# Nanobody substitutions against a bacterial SnoaL-like domain-containing protein

Target: MYTPDEVRSLVTRYIDMMCNNDIDGIMELYAEGAVSEDPVGGPAHEGKDAIRAFYAAVTPALHVELKGPVCVAANSCAFLLLARHNFEDHSSYLDATDVFTFNDEGKITHMQAFWNMADVREQP

Starting nanobody, numbered sequentially along the chain: QVQLVESGGGLVQAGGSLRLSCAASGRTAGDYAMGWFRQAQGKEREFVATIRPGNDRTYYTNSVKGRFTISRDDATNTVYLQMNSLKPEDTAIYYCAAGNTFPAETLLKRGEADYWGQGTQVTVSS

Predicted starting complex, target first:
């Protein structure tokens, strides 16, 4: 099990890989058979193939910033992020809270992202 | 699980109008961005229009701007596509789609929606 500071470093790497479209790096963080819900309440992505397809679809379109501390407890963490997508004439923004749950080898077994489409903001 | 039911397709003369409806049902259906795609015979499916819940931001492919209007009734989770000034090149099967991914237009434009309707035929005669 990772220490809290190792988990914080993992999250920092995750954010960087999202911004750099490093899908292979992101997938190395996940356990076999992991489940991702992004958002919670939508269709779950079960297994690394489905999770990879999800990240491949979204990471080229996003810039992501970590906002505030990474909160670590037990085998889990939660953190706030700001996701931005640029259009030619405006940008869209979304605040989301992500939760990672880890196994004993330090791999993500469950990812949950908390956000709602109605809360997406626009800026000219 | 979200279910999508389209209606309103048919045969219409060029220059005419048609209104498509897509009713979305399911526990979280109101959270989804919704859109329309179309597929002409022998062509790949293409994005037409999308609308988000909440502030109702809309996007259109260039060939339909000014002629088609997408709208949403949040109380019934029903999305409409008002198609005016129809042309023979608008002939296609029109599909309703729903996606719950940020940014939603990336998935809808790429045809990577979470749910799809069965499609409704629109035929525009000369």
């Amino acid at each position: 099990m990772y220490t809290p500071d190792e988990v914080r470093s993992l999250v920092t790497r995750y954010i960087d890989m999202m911004c750099n479209n490093d899908i292979d790096g992101i997938m190395e963080l996940y356990a076999e058979g992991a489940v991702s819900e992004d958002p919670v309440g939508g269709p779950a992505h079960e297994g690394k193939d489905a999770i990879r397809a999800f990240y491949a679809a979204v990471t080229p379109a996003l810039h992501v910033e970590l906002k505030g501390p990474v909160c670590v407890a037990a085998n889990s963490c939660a953190f706030l992020l700001l996701a931005r997508h640029n259009f030619e004439d405006h940008s869209s923004y979304l605040d989301a809270t992500d939760v990672f749950t880890f196994n004993d080898e330090g791999k993500i077994t469950h990812m949950q992202a908390f956000w709602n489409m109605a809360d997406v903001r626009e800026q000219p | 699980q979200v279910q999508l039911v389209e209606s309103g397709g048919g045969l219409v003369q060029a220059g005419g109008s048609l209104r498509l409806s897509c009713a979305a049902s399911g526990r979280t259906a109101g959270d989804y961005a919704m859109g329309w795609f179309r597929q002409a015979q022998g062509k790949e499916r293409e994005f037409v229009a999308t609308i988000r819940p909440g502030n109702d931001r809309t996007y259109y492919t260039n060939s339909v701007k000014g002629r088609f209007t997408i709208s949403r009734d949040d109380a019934t989770n029903t999305v409409y596509l008002q198609m005016n000034s129809l042309k023979p090149e608008d002939t296609a099967i029109y599909y309703c789609a729903a996606g719950n991914t940020f940014p939603a237009e990336t998935l809808l434009k790429r045809g990577e929606a979470d749910y799809w309707g069965q499609g409704t035929q629109v035929t525009v005669s000369s």

All structures and all effects on binding described here are computed, not measured.

## CDR3 flank and peripheral loop positions

E112I replaces a CDR3 glutamate that only grazes A57, in a target helix. Applied to the starting design, it is predicted to favor binding. I112 stays just as distant, but binder T106 now packs against target H85, so the benefit may come indirectly from how the loop settles. This variant becomes the baseline.

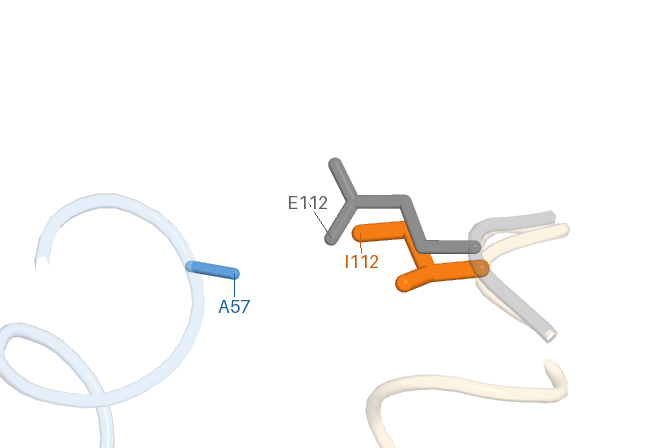
E112I near target A57, with the old side chain in gray, the new one in orange and target residues in blue. The close-ups each come from a single predicted structure, whose polar contacts are dashed; the text goes by what most predictions agree on, which may be fewer bonds.

D114L changes a CDR3 aspartate that rests on P43, in a target loop. The variant is predicted to bind more loosely than the baseline, and D114 stays. Leucine also rests on P43, so the contacts do not explain the loss.

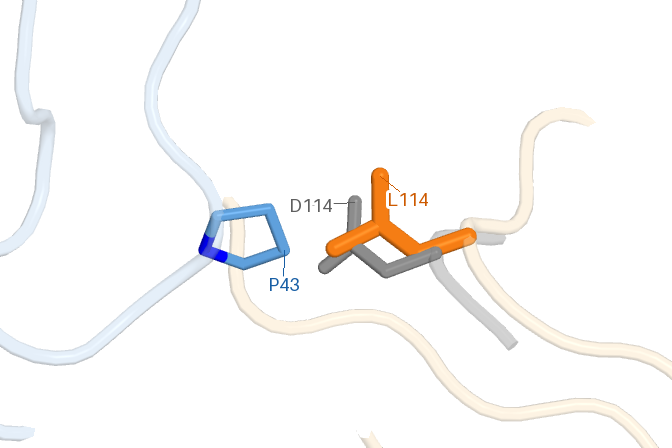
D114L beside target P43.

D56G removes a CDR2 side chain with no stable target contact. The prediction flags little change in affinity. Glycine makes no contact either, and although binder L107 slips off target A57, the baseline is kept with neither gain nor loss.

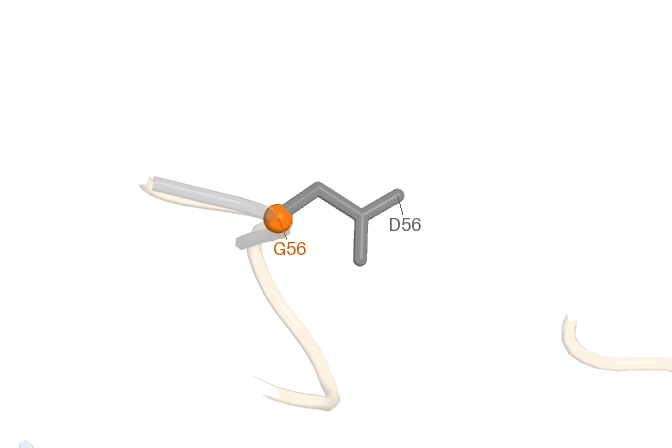
D56G, with no target residue near enough to draw.

L108M alters a CDR3 leucine that does not consistently reach the target. In silico, it should leave affinity about the same. Methionine likewise stays clear, as might be expected for a similar side chain outside the interface. L108 is retained.

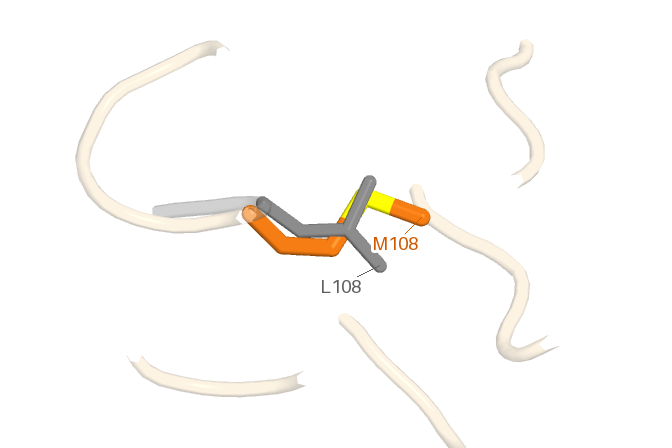
L108M, with no target residue within drawing range.

## The CDR3 tip and CDR2

F102L acts on the CDR3 phenylalanine enclosed by target L62, A83, H85, S92, Y93, L94, W115 and V120. It is expected to weaken binding greatly, and F102 stays. The variant yields no reliable bound model, so its contacts are unknown. Leucine is probably too small to fill this largely hydrophobic pocket as the ring does.

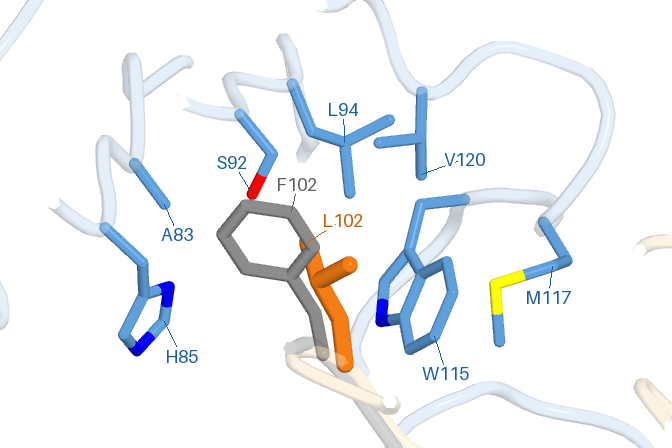
F102L among target A83, H85, S92, L94, W115, M117 and V120.

L107F enlarges the CDR3 residue lying against target A57. On the baseline, it disfavors predicted binding and is dropped. The ring reaches target V58 as well, and binder P53 meets target A118, but binder Y59 and T106 lose their packing on target F87 and H85, respectively. The extra bulk may lever these contacts apart.

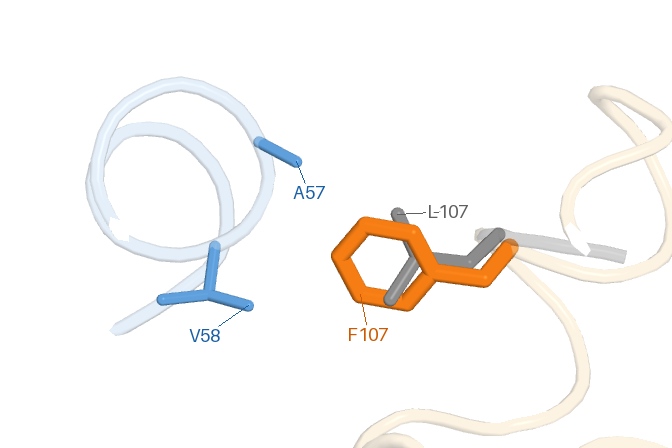
L107F next to target A57 and V58.

R52W replaces a CDR2 arginine that lies along target M117 and V120 and forms a salt bridge with target E122. The sequence containing it is modelled as binding far more loosely, so R52 remains. Tryptophan keeps only the V120 contact, and binder Y59 leaves target F87. Losing both the charge pair and the M117 packing is the likely cause.

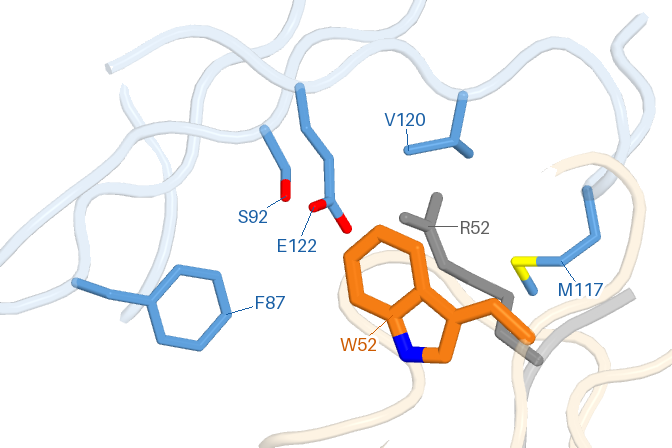
R52W with target F87, S92, M117, V120 and E122.

L107K puts a positive charge where the binder's leucine touches target A57. It is flagged for a large predicted loss of affinity and is not kept. No dependable pose emerges, but a charged group is plausibly a poor match for this nonpolar stretch of helix.

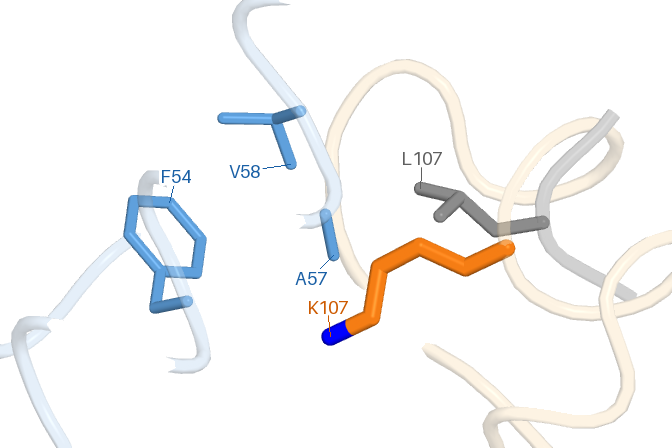
L107K near target F54, A57 and V58.

R52Y returns to the binder arginine that contacts target M117, V120 and E122. In silico, it should lower affinity sharply, and the baseline stands. Tyrosine preserves both hydrophobic contacts but not the salt bridge. Binder Y59 takes over from binder N55 in hydrogen bonding to target E122, while packing on target F87 and H90 is reduced. Both aromatic replacements suggest that the positive charge matters here.

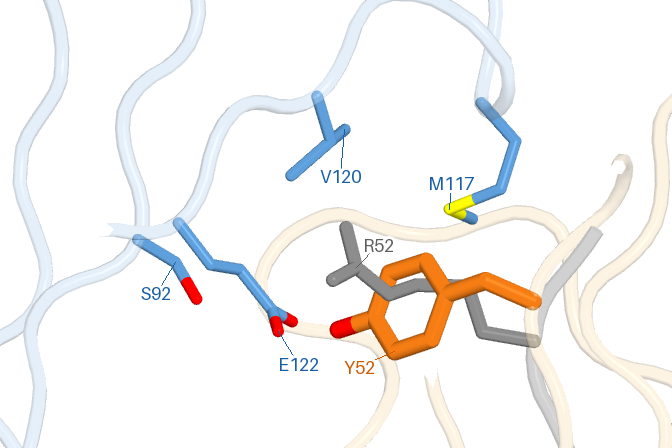
R52Y with target S92, M117, V120 and E122.

G54N adds a side chain to a CDR2 glycine that just brushes target A118. It is expected to leave binding roughly as is, and is not carried forward. Asparagine packs against A118 while binder L107 loses target A57, changes that may offset each other.

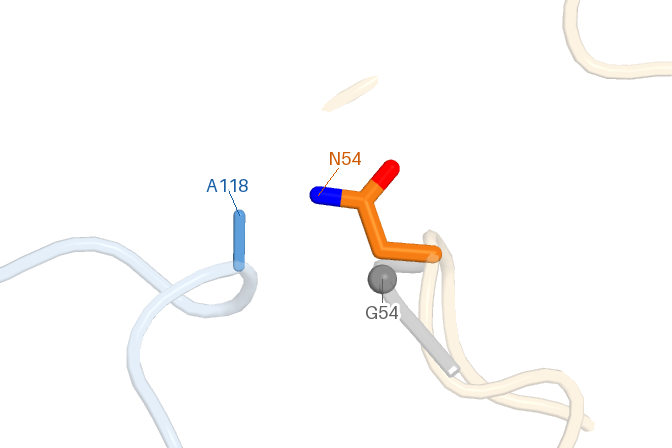
G54N beside target A118.

## CDR1

Y32R changes a binder tyrosine at the fringe of target G41, G42 and P43. Applied to the baseline, it is predicted to disfavor binding strongly and is set aside. Arginine skims the same residues, and binder R52 adds packing on target E122. These contacts do not account for so large a drop.

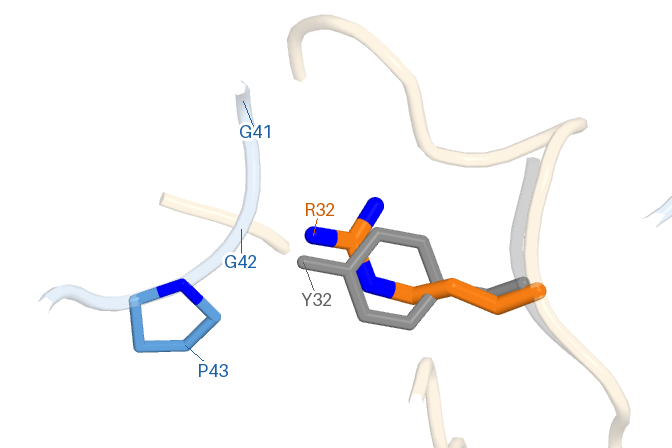
Y32R by target G41, G42 and P43.

A33W places a large ring where the binder's alanine lightly touches target M117. The variant is predicted to bind much more loosely, so A33 stays. Tryptophan packs on M117, but binder R52 no longer does, and binder N55 loses its hydrogen bond to target E122. Binder P103 also moves from target A61 to V58. The ring seems to crowd out its neighbors.

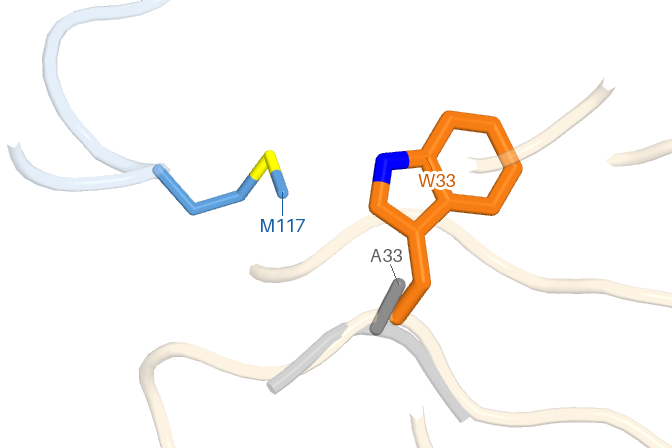
A33W against target M117.

Y32N shortens the binder side chain bordering target G41, G42 and P43. The computed flag is for essentially unchanged affinity, and Y32 is kept. Asparagine has no lasting target contact, binder T28 gains target G41, and binder Y115 loses target P43. The ring thus appears dispensable, which suggests the trouble with Y32R lies in arginine's length or charge.

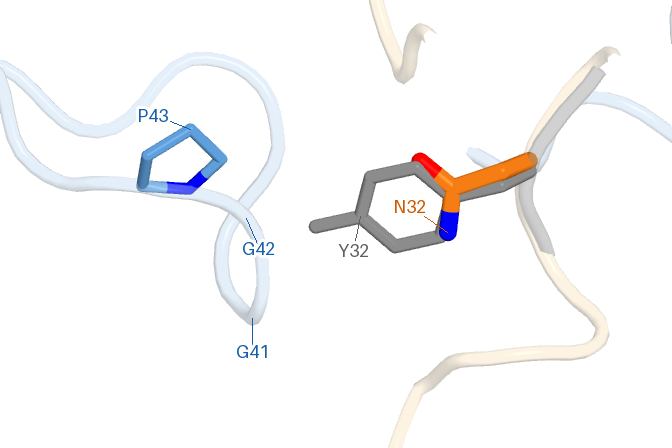
Y32N by target G41, G42 and P43.

D31L replaces the binder aspartate that hydrogen bonds to target N116. In silico, it should lower affinity, and it is not adopted. Leucine merely grazes target N116, M117 and A118, apparently offering too little to replace the polar bond.

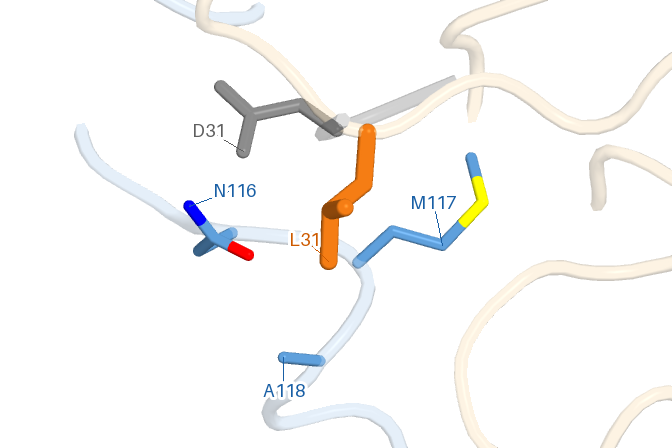
D31L near target N116, M117 and A118.

## CDR3 around the pocket

P103Y alters the binder proline that sits against target A61, L62 and H85. It is expected to weaken binding severely, and P103 remains. Tyrosine hydrogen bonds to target D38 and packs on target F54, V58 and H85, but the whole nanobody shifts. Binder D31 loses target N116, and binder R52 loses target M117 and V120. The ring probably cannot fit the original pose, and proline may also help shape the loop.

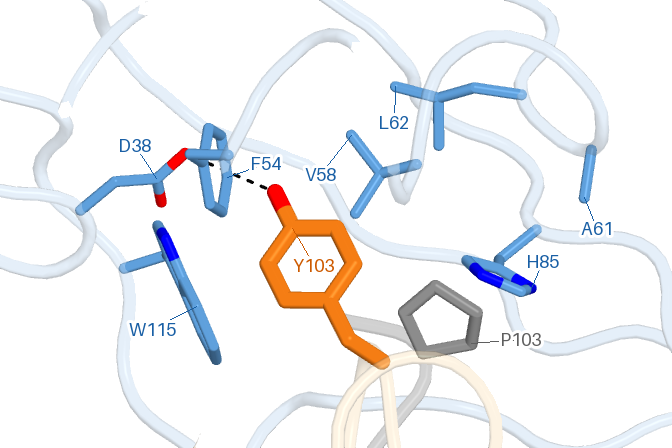
P103Y among target D38, F54, V58, A61, L62, H85 and W115.

L107P constrains the binder backbone where leucine meets target A57. Applied to the baseline, it heavily disfavors predicted binding and is discarded. Proline still touches A57, joined by binder I112, but binder P103 loses target A61. A distorted CDR3 is a plausible explanation.

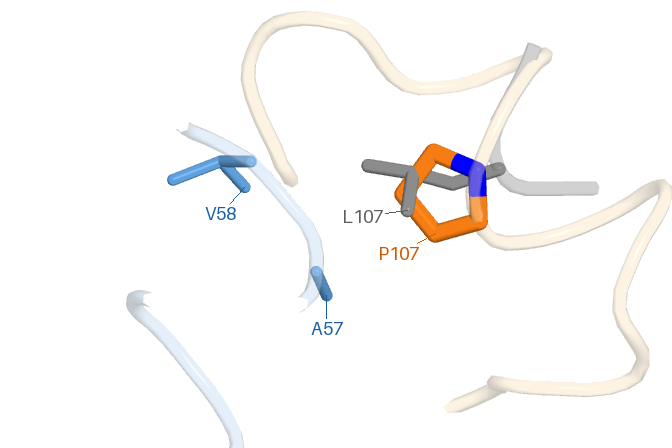
L107P next to target A57 and V58.

G99L gives a side chain to a CDR3 glycine that is only marginally in contact with target M117. The sequence containing it is predicted to bind more tightly and becomes the baseline. L99 itself hardly reaches M117, but binder Y32 now packs on target P43. Leucine may help by supporting the binder's loops from within.

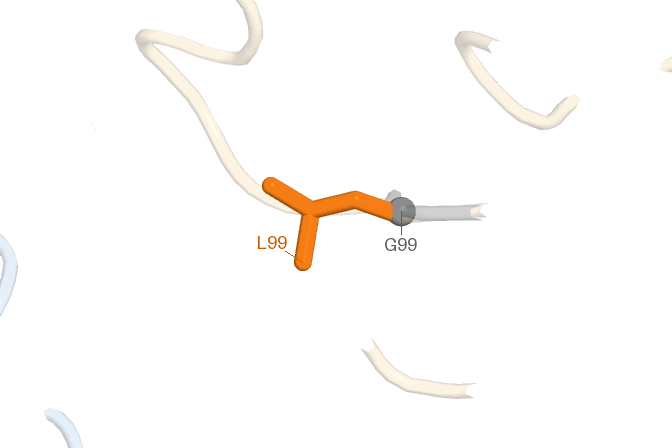
G99L, with no target residue close enough to be drawn.

## The whole interface

The best design carries G99L/E112I. It has a confidently modelled interface and is predicted to bind far better than the starting nanobody.

Final sequence: QVQLVESGGGLVQAGGSLRLSCAASGRTAGDYAMGWFRQAQGKEREFVATIRPGNDRTYYTNSVKGRFTISRDDATNTVYLQMNSLKPEDTAIYYCAALNTFPAETLLKRGIADYWGQGTQVTVSS

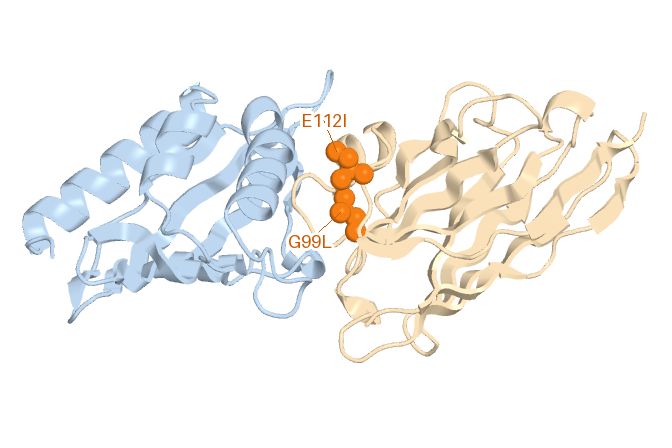
The final complex, with the target in pale blue, the binder in pale orange and the substituted side chains as orange spheres.

The predictions favor an aromatic anchor at binder position 102, filling the pocket lined by target L62, H85, L94, W115 and V120, with a compact proline beside it at 103. They also favor arginine at binder 52 to pair with target E122 and lie across target M117 and V120, and a small residue at binder 33 that leaves it room. At the edges, binder D31 supplies a hydrogen bond to target N116, and leucine at binder 107 suits target A57 better than phenylalanine, lysine or proline.

The predicted gains come from hydrophobic side chains at binder 99 and 112, which scarcely touch the target and probably act through the loops. Binder 54, 56 and 108 tolerate the substitutions tried, as does 32 with asparagine. The predictions argue against shrinking the anchor, putting large rings at binder 33, 52 or 103, placing arginine at 32, and exchanging either aspartate at 31 or 114 for leucine.